The target is a YlxR domain-containing protein from Micrococcales. Its site is a helical patch followed by a polar C-terminal tail, and the binder is an antibody Fv. Structures and outcomes alike come from computation, not from an assay.

Target sequence: MDGGDLRAGPVRTCVGCRRRDSQHLLVRVVRSSASSSRLQVDVRHHLPGRGAWLHPEPQCLHRALSRRAFDRAFRAPVDATDVESWIAQHVPGQHQARDDRQPESGSEH

Starting design: VH: EVQLQQSGAELVKPGASVKLSCTASGFISTYDKIHWVKQRPEKGLEWIGRIGPSSGNTKYDPKFQDKATITADTSSNTAYLQLSSLTSEDTAVYYCAGSFLGIIFYWGQGTTLTVSS VL: DIQMTQSPASLSASVGETVTITCRASGNVNNQLAWYQQKQGKSPQLLVYNAYYLADGVPSRFSGSGSGTQYSLKINSLQPEDFGSYYCQHQYQVPLTFGGGTKLEIK

Backbone model:
């Protein structure tokens, strides 16, 4: 799927996988404030400041983290904890906090 | 692109121990867990166990609890699988695999271990 | 421990056909099931996670389905590059066991 379809609107590059895609398939990541190192997800694409674009998928997030792609995009050390929490809450098929160390019996094996 | 790089093939004698390594190209601490998996011809894939690389917490399949020891060193971004009291049944390819948010996305290339007199 | 029974153990099909591989779990795995493809001499690669969702770069001709104890992987319009072995794995509780595998051969 290329990002050249006019129906799809603007095209952006995912900082995780580095592939271009239609903006509506990505989330925008911004600083929480101009002076903050904390990042947040800008779902509606309206918050001010420099933005980075990410597929809202665990693999793209992990690639971005392992490559320090957010630090590079924002030209400073940044904290992606809230982005990670947001992605974790939106992983398809996972609606509860995941702890595969904790089986149904309530203790680790 | 290679995310997990495993150590080279090993030829060892029965009764010995061996320590296999798995090095992340980025920070190993970004993974939830590093898993180890055994594959013998005709036996398919067998899950050995896992470690949280930051916490050091481990879990094992009971079949491997007395055979395998999994460790990790975040400063070198490397996880290890130690196998003790080797027998011919330990001859296999061993994979490390990395998970994030409970999903195993990444596999190393495998290390062939041959246990032979 | 939850055991995974995968069928068939081997399967031959022609390019363009549709094939289905199944896994049955001995207990409910709550859709925490993955499918992997392993080509000869290579490491496994993730195809499907959480029963239904394609990993990055996996062609849309692959799809996962099922719930509870019964899960399937479907490959539509089989291509020459699809031959190899396929494994399911549950990720519900330790040990995270695999199915016995399915070897897919192209006629």
């Amino acid at each position: 799927m290329d990002g050249g379809d006019l129906r799809a609107g603007p095209v952006r590059t995912c900082v995780g996988c580095r592939r271009r895609d239609s903006q509506h398939l990505l989330v925008r990541v911004v600083r929480s404030s101009a002076s903050s190192s904390r990042l947040q997800v800008d779902v509606r694409h309206h918050l001010p400041g420099r933005g980075a674009w990410l597929h809202p998928e665990p693999q793209c997030l992990h690639r971005a983290l392992s490559r320090r792609a957010f630090d590079r995009a924002f030209r400073a050390p940044v904290d992606a904890t809230d982005v990670e929490s947001w992605i974790a809450q939106h992983v398809p098929g996972q609606h509860q906090a995941r702890d595969d160390r904790q089986p149904e019996s309530g203790s680790e094996h | 692109e290679v995310q997990l790089q495993q150590s080279g093939a090993e030829l060892v004698k029965p009764g010995a121990s061996v320590k296999l390594s798995c090095t992340a190209s980025g920070f190993i601490s970004t993974y939830d867990k590093i898993h180890w998996v055994k594959q013998r011809p005709e036996k398919g894939l067998e899950w050995i166990g896992r470690i949280g690389p930051s916490s050091g917490n481990t879990k094992y399949d009971p079949k491997f609890q007395d055979k395998a020891t999994i460790t990790a060193d975040t400063s070198s971004n490397t996880a290890y699988l130690q196998l003790s009291s080797l027998t011919s049944e330990d001859t296999a390819v061993y994979y490390c695999a990395g998970s994030f948010l409970g999903i195993i996305f990444y596999w190393g290339q495998g290390t062939t271990l041959t246990v032979s007199s | 421990d939850i055991q995974m029974t995968q069928s068939p153990a081997s399967l031959s099909a022609s390019v363009g056909e549709t094939v289905t591989i199944t896994c049955r779990a001995s207990g409910n795995v709550n859709n925490q099931l993955a499918w992997y493809q392993q080509k000869q001499g290579k490491s496994p690669q993730l195809l499907v996670y959480n029963a239904y969702y394609l990993a990055d770069g996996v062609p849309s001709r692959f799809s996962g389905s099922g719930s509870g104890t019964q899960y399937s992987l479907k490959i539509n319009s089989l291509q020459p590059e699809d031959f190899g072995s396929y494994y399911c794995q549950h990720q519900y509780q330790v040990p995270l066991t695999f199915g016995g595998g399915t070897k897919l051969e192209i006629k």

Numbering is sequential along each chain. Each variant is made from and compared with the template, the best design so far, which is initially the starting design.

## Variant 1: heavy-chain 27, 31 and 100

Heavy-chain Phe27Trp, Tyr31Asp and Phe100Tyr come together. In the template, Phe27 rests against target Arg68, Tyr31 against His62, and Phe100, in CDR-H3, against Pro58, Leu61, His62, Leu65 and Glu84.

Predicted affinity falls. The Fv shifts, Trp27 and Asp31 find no steady partner, and Tyr100 hydrogen-bonds to target Glu84 but leaves Pro58 and Leu65. Lost nonpolar packing is a plausible cause, though no single replacement can be blamed.

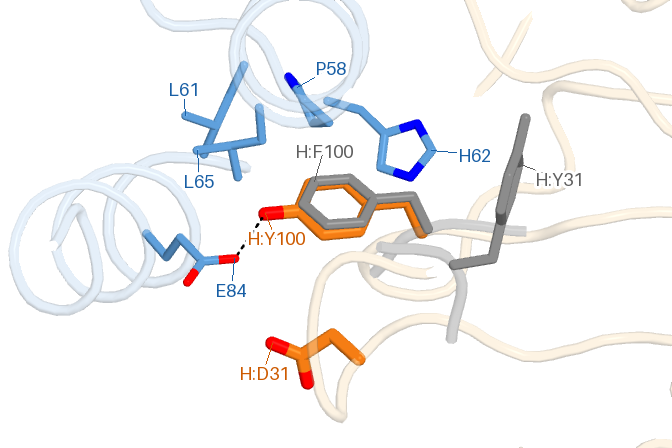
Heavy-chain Phe100Tyr and Tyr31Asp, old side chains gray and new ones orange, with target Pro58, Leu61, His62, Leu65 and Glu84 in blue. These views use one predicted model apiece and draw its polar contacts as dashes; the description keeps to bonds found in a majority of the models.

## Variant 2: heavy-chain 54

Heavy-chain Ser54Ile changes a CDR-H2 residue with no stable target contact. Predicted affinity stays about level. Although the pose moves, isoleucine also lacks a partner, so its added bulk probably buries nothing.

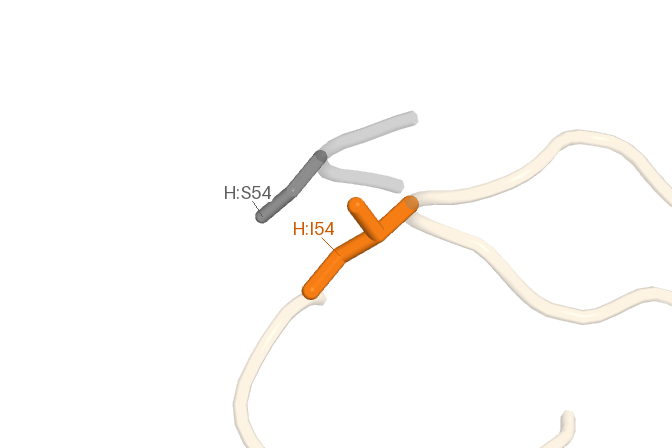
Heavy-chain Ser54Ile, with no target residue near enough to draw.

## Variant 3: heavy-chain 27 and 100

Heavy-chain Phe27Gln and Phe100Leu remove the rings lying on target Arg68 and on the patch around Leu61, respectively. The variant scores below the template. In a shifted pose, Gln27 holds nothing, while Leu100 meets target Pro58, Gln59 and His62 but misses Leu61, Leu65 and Glu84. Losing either ring could account for the drop.

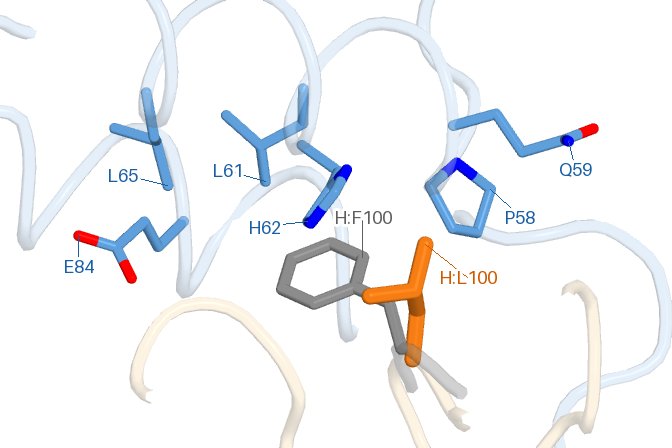
Heavy-chain Phe100Leu with target Pro58, Gln59, Leu61, His62, Leu65 and Glu84.

## Variant 4: heavy-chain 105, light-chain 55

Heavy-chain Phe105Leu is paired with light-chain Ala55Pro. Phe105, in CDR-H3, covers target Pro58 and Gln59, and Ala55, in CDR-L2, grazes Gln59.

The predicted effect is negligible. Leu105 contacts target Gln59 and His62, Pro55 remains marginal, and heavy-chain Tyr106 loses its hydrogen bond to His62. Another nonpolar side chain seems tolerable at 105, at least in this pairing.

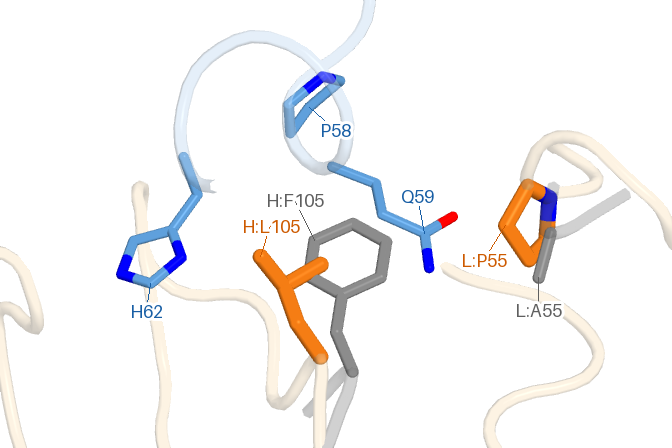
Heavy-chain Phe105Leu and light-chain Ala55Pro beside target Pro58, Gln59 and His62.

## Variant 5: heavy-chain 100

Heavy-chain Phe100Met alone replaces the ring on the target's helical patch with a flexible chain. Predicted affinity falls sharply. Met100 keeps target Pro58, Leu61 and His62 but loses Leu65 and Glu84. The pose shifts, and heavy-chain Arg50 gives up its salt bridge to target Asp100. Hydrophobicity alone appears insufficient here, and the ring's broad, rigid shape probably matters.

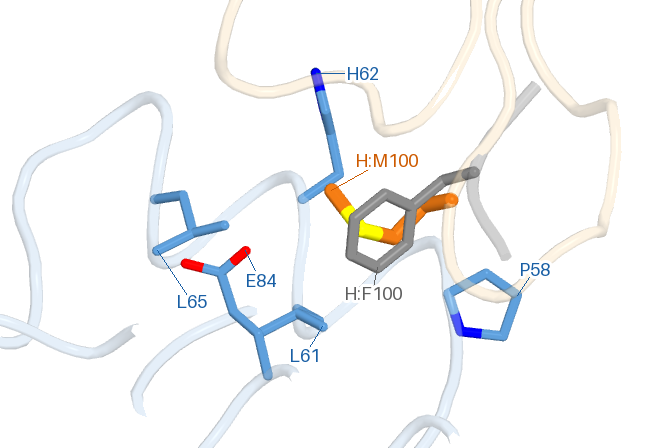
Heavy-chain Phe100Met with target Pro58, Leu61, His62, Leu65 and Glu84.

## Variant 6: light-chain 56

Light-chain Asp56Ser removes a CDR-L2 charge. The aspartate forms salt bridges with target Arg19 and Arg63, and its backbone hydrogen-bonds to Gln59.

The variant scores about even with the template. The Fv shifts, and serine only brushes Gln59. These salt bridges may be worth little, as is common when water competes for the charges.

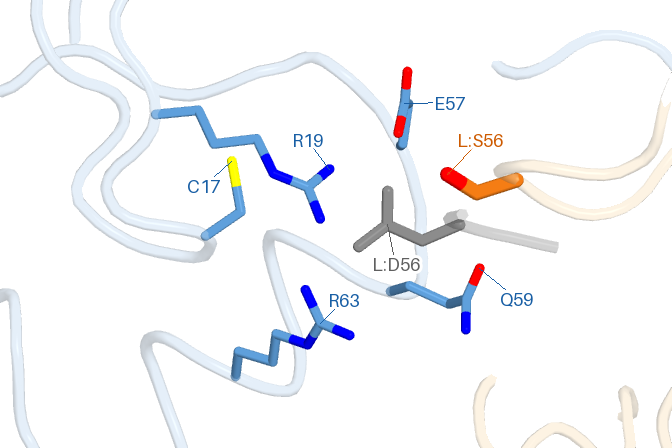
Light-chain Asp56Ser near target Arg19, Gln59 and Arg63.

## Variant 7: light-chain 49

Light-chain Tyr49Asp alters a framework residue in faint contact with target Pro58, Val91 and Pro92. The result is a far poorer predicted binder, with no reliable pose. Such light contacts do not explain the loss. The tyrosine may support neighbouring binder loops, or a charge may be costly beside this nonpolar surface.

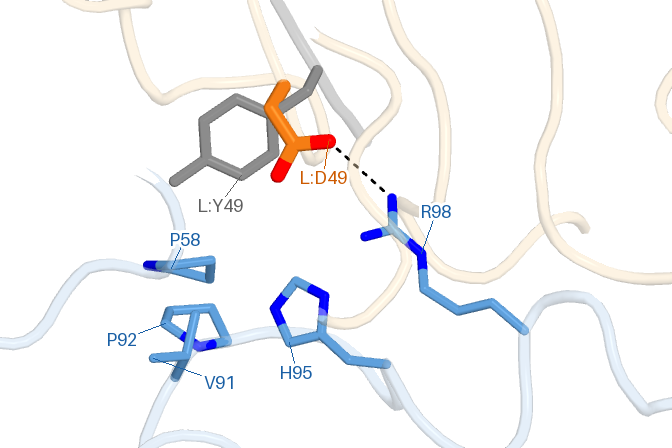
Light-chain Tyr49Asp near target Pro58, Val91 and Pro92.

## Variant 8: heavy-chain 100, light-chain 50

Heavy-chain Phe100Glu accompanies light-chain Asn50His. Phe100 sits on the helical patch, and Asn50, in CDR-L2, hydrogen-bonds to the backbone of target Pro92.

The pair comes out far behind in the prediction, and the Fv cannot be placed with confidence. Burying a carboxylate against leucines is a likely penalty, but the histidine may contribute.

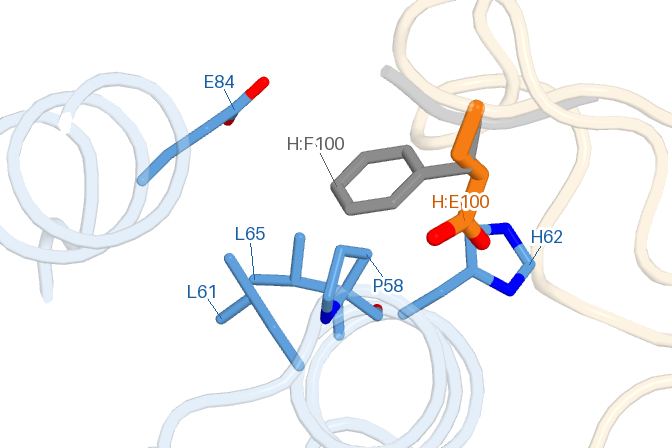
Heavy-chain Phe100Glu, laid onto the template's pose, with target Pro58, Leu61, His62, Leu65 and Glu84.

## Variant 9: heavy-chain 30

Heavy-chain Thr30Gln lengthens a CDR-H1 side chain that hydrogen-bonds to target His62 and leans on Leu65. The predicted effect is negative. The pose changes, and glutamine bonds to target Ser66 instead. It may be too long to fit where threonine sits.

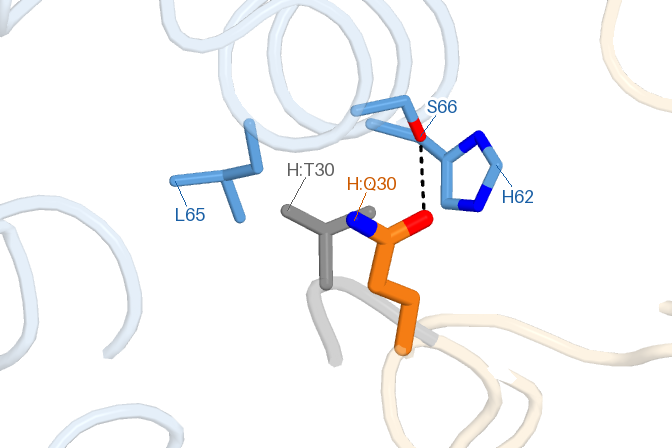
Heavy-chain Thr30Gln with target His62, Leu65 and Ser66.

## Variant 10: heavy-chain 30, 103 and 105

The replacements are heavy-chain Thr30Ile, Ile103Val and Phe105Tyr. Thr30 engages target His62 and Leu65, Ile103 skims Pro58, Val91 and Gln94, and Phe105 lies over Pro58 and Gln59.

This variant scores far below the template and yields no dependable pose. Removing a hydroxyl at 30, trimming 103 or adding a hydroxyl at 105 could each hurt, and their effects cannot be separated.

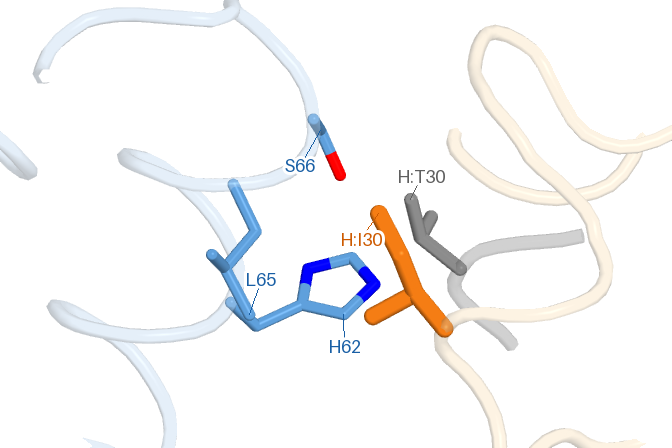
Heavy-chain Thr30Ile with target His62, Leu65 and Ser66.

## Variant 11: light-chain 55 and 92

Light-chain Ala55Ile and Tyr92Phe affect the rim of the interface. Ala55 just reaches target Gln59, and Tyr92, in CDR-L3, has no steady partner.

Predicted affinity rises, and this variant becomes the template. Neither new residue adds a contact, but the pose shifts and heavy-chain Glu1 gains a salt bridge to target Arg63. The benefit may be indirect, since local contacts do not explain it.

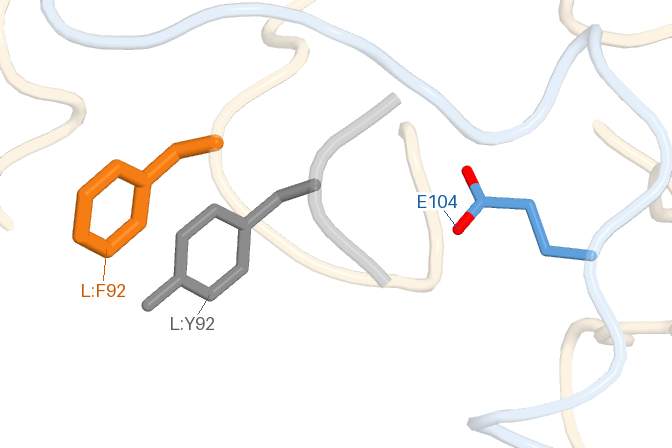
Light-chain Tyr92Phe with target Glu104.

## Variant 12: heavy-chain 30 and 54, light-chain 56

Heavy-chain Thr30Pro and Ser54Ile join light-chain Asp56Ala. Thr30 still engages target His62 and Leu65, Ser54 is free, and Asp56 pairs with target Arg19.

The variant comes out ahead in the prediction, and all three replacements enter the template. Pro30 nestles against target Pro103 and forms a backbone-to-backbone hydrogen bond with Glu104. Ile54 grazes target Ser107, and Ala56 has no lasting contact. Heavy-chain Phe27 and Asp32 now engage target His62, while heavy-chain Lys33 meets Glu104. Proline may set CDR-H1 in a shape that suits the tail, although its effect is not isolated here.

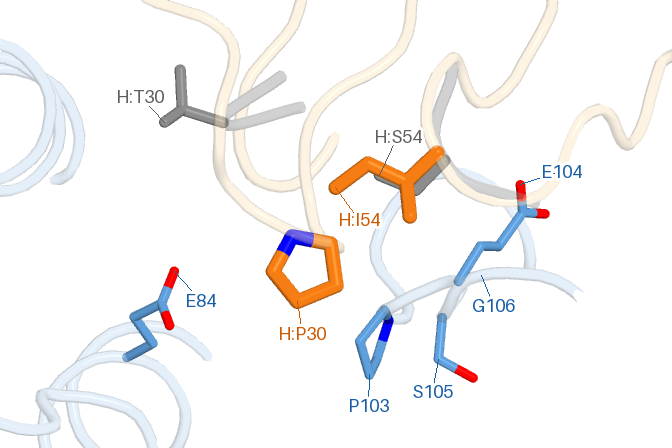
Heavy-chain Thr30Pro and Ser54Ile, with the old binder laid onto the new pose, near target Glu84 and Pro103 to Gly106.

## Variant 13: heavy-chain 32 and 105

Heavy-chain Asp32Thr changes a hydrogen-bond partner of target His62, and heavy-chain Phe105Asn changes the ring over Pro58 and Gln59. The predicted effect is strongly negative, and no trustworthy pose emerges. A small polar amide probably covers proline poorly, though losing the aspartate could matter as much.

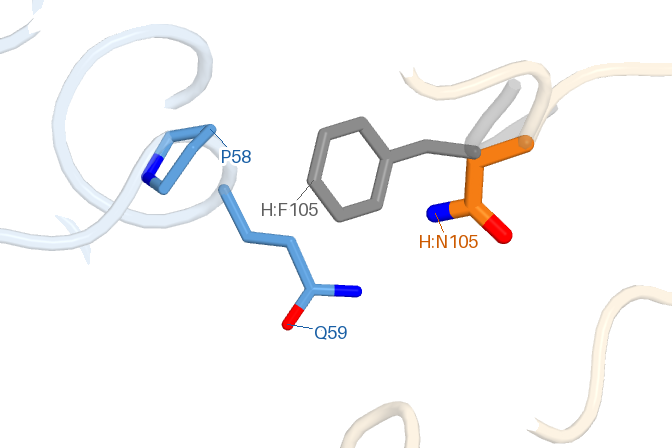
Heavy-chain Phe105Asn with target Pro58 and Gln59.

## Variant 14: heavy-chain 101

Heavy-chain Leu101Lys puts a charge at a CDR-H3 position touching target Pro58 and Ala88. Predicted affinity falls steeply. Lysine hydrogen-bonds to the target's Ala88 backbone, bonds through its own backbone to Gln94, and lies along Arg101, but leaves Pro58. Heavy-chain Pro30 also loses target Pro103. The new bonds apparently cannot repay the lost packing and the cost of a positive charge beside arginine.

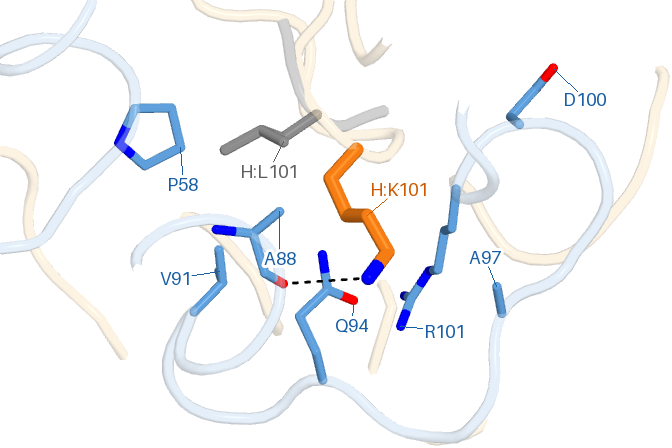
Heavy-chain Leu101Lys among target Pro58, Ala88, Gln94 and Arg101.

## Variant 15: heavy-chain 100 and 105

Heavy-chain Phe100Glu and Phe105Tyr alter rings that share target Pro58. Phe100 also covers Leu61, His62 and Leu65, and Phe105 covers Gln59.

This is a much poorer predicted binder, and its placement is uncertain. Added polarity probably suits this patch badly, though neither replacement is tested alone.

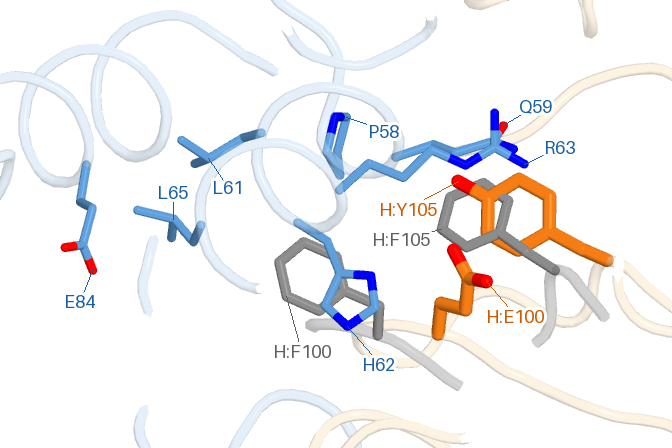
Heavy-chain Phe100Glu and Phe105Tyr with target Pro58, Gln59, Leu61, His62 and Leu65.

## Variant 16: heavy-chain 26 and 29, light-chain 53

Heavy-chain Gly26Ser and Ser29Thr come with light-chain Tyr53Asp. Gly26 lightly touches target His62 and Ser66, Ser29 hydrogen-bonds to Glu84, and Tyr53, in CDR-L2, rests on Pro92 and Gly93.

In the prediction, the variant finishes far behind. Ser26 and Asp53 lack steady contacts, Thr29 only skims target Leu65, and light-chain Gln32 and Asn50 lose their bonds to the target backbone at Gly93 and Pro92. Loosening of that loop and loss of the Glu84 bond are both plausible causes.

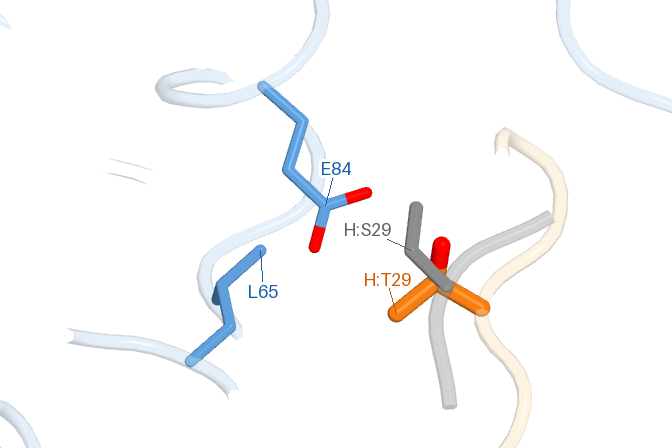
Heavy-chain Ser29Thr with target Leu65 and Glu84.

## Variant 17: heavy-chain 30

Heavy-chain Pro30Leu replaces the residue holding target Pro103 and Glu104. It scores far below the template. The Fv shifts, leucine settles on target Leu65 and Ser66, and heavy-chain Ser29 loses its bond to target Glu84. Since leucine is also nonpolar, proline's value probably lies in its compact ring and constrained backbone.

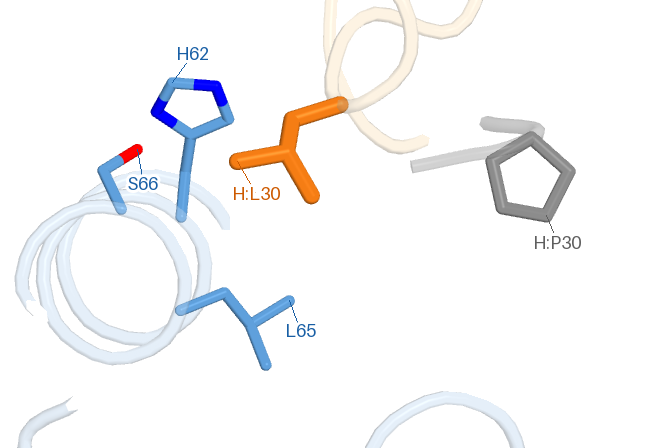
Heavy-chain Pro30Leu, with the old binder laid onto the new pose, near target His62, Leu65 and Ser66.

## Variant 18: heavy-chain 33

Heavy-chain Lys33Arg keeps a positive charge in CDR-H1. The lysine hydrogen-bonds to the target backbone at Asp100 and Gln102 and lies against Glu104.

The predicted effect is positive, and the replacement is kept. Arginine bonds to the backbone of target Asp99 and Gln102, and it packs against Asp100 and forms a salt bridge with it. Heavy-chain Arg50 trades a salt bridge with target Glu104 for one with Asp99. The broad guanidinium group likely serves backbone carbonyls and a carboxylate together better than lysine's amine can.

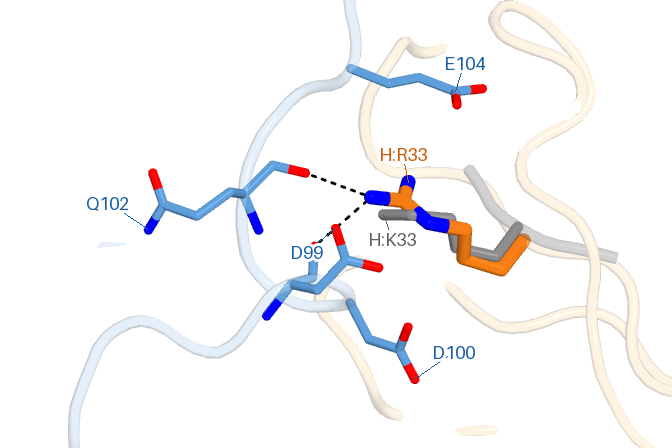
Heavy-chain Lys33Arg with target Asp99, Asp100, Gln102 and Glu104.

## What the predictions favor

Variant 18 is the best design overall, with a predicted affinity far above that of the start and a confidently modelled interface. It carries heavy-chain Thr30Pro, Lys33Arg and Ser54Ile, and light-chain Ala55Ile, Asp56Ala and Tyr92Phe.

Final design: VH: EVQLQQSGAELVKPGASVKLSCTASGFISPYDRIHWVKQRPEKGLEWIGRIGPISGNTKYDPKFQDKATITADTSSNTAYLQLSSLTSEDTAVYYCAGSFLGIIFYWGQGTTLTVSS VL: DIQMTQSPASLSASVGETVTITCRASGNVNNQLAWYQQKQGKSPQLLVYNAYYLIAGVPSRFSGSGSGTQYSLKINSLQPEDFGSYYCQHQFQVPLTFGGGTKLEIK

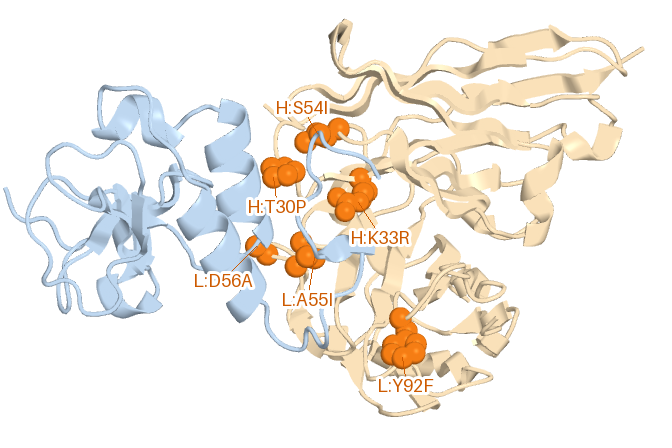
The whole final complex, target pale blue and binder pale orange, with side chains that differ from the start as orange spheres.

Against the target's helical patch around Pro58, Leu61, His62 and Leu65, the predictions favor a nonpolar CDR-H3: phenylalanine at heavy-chain 100, leucine at 101, and phenylalanine or possibly leucine at 105. Toward the acidic tail, they favor proline at heavy-chain 30 beside target Pro103, and arginine at heavy-chain 33 beside Asp99 and Asp100. Near target Pro92, they favor keeping light-chain Tyr49. Light-chain Asn50 and Tyr53 and heavy-chain Ser29 and Asp32 also look worth keeping, though that evidence comes from combined replacements. The charge at light-chain 56 appears dispensable.

The changes to avoid, by these predictions, are charges at heavy-chain 100 or 101 or light-chain 49, flexible substitutes for the heavy-chain Phe100 ring, longer side chains at heavy-chain 30, and probably polar groups at heavy-chain 105.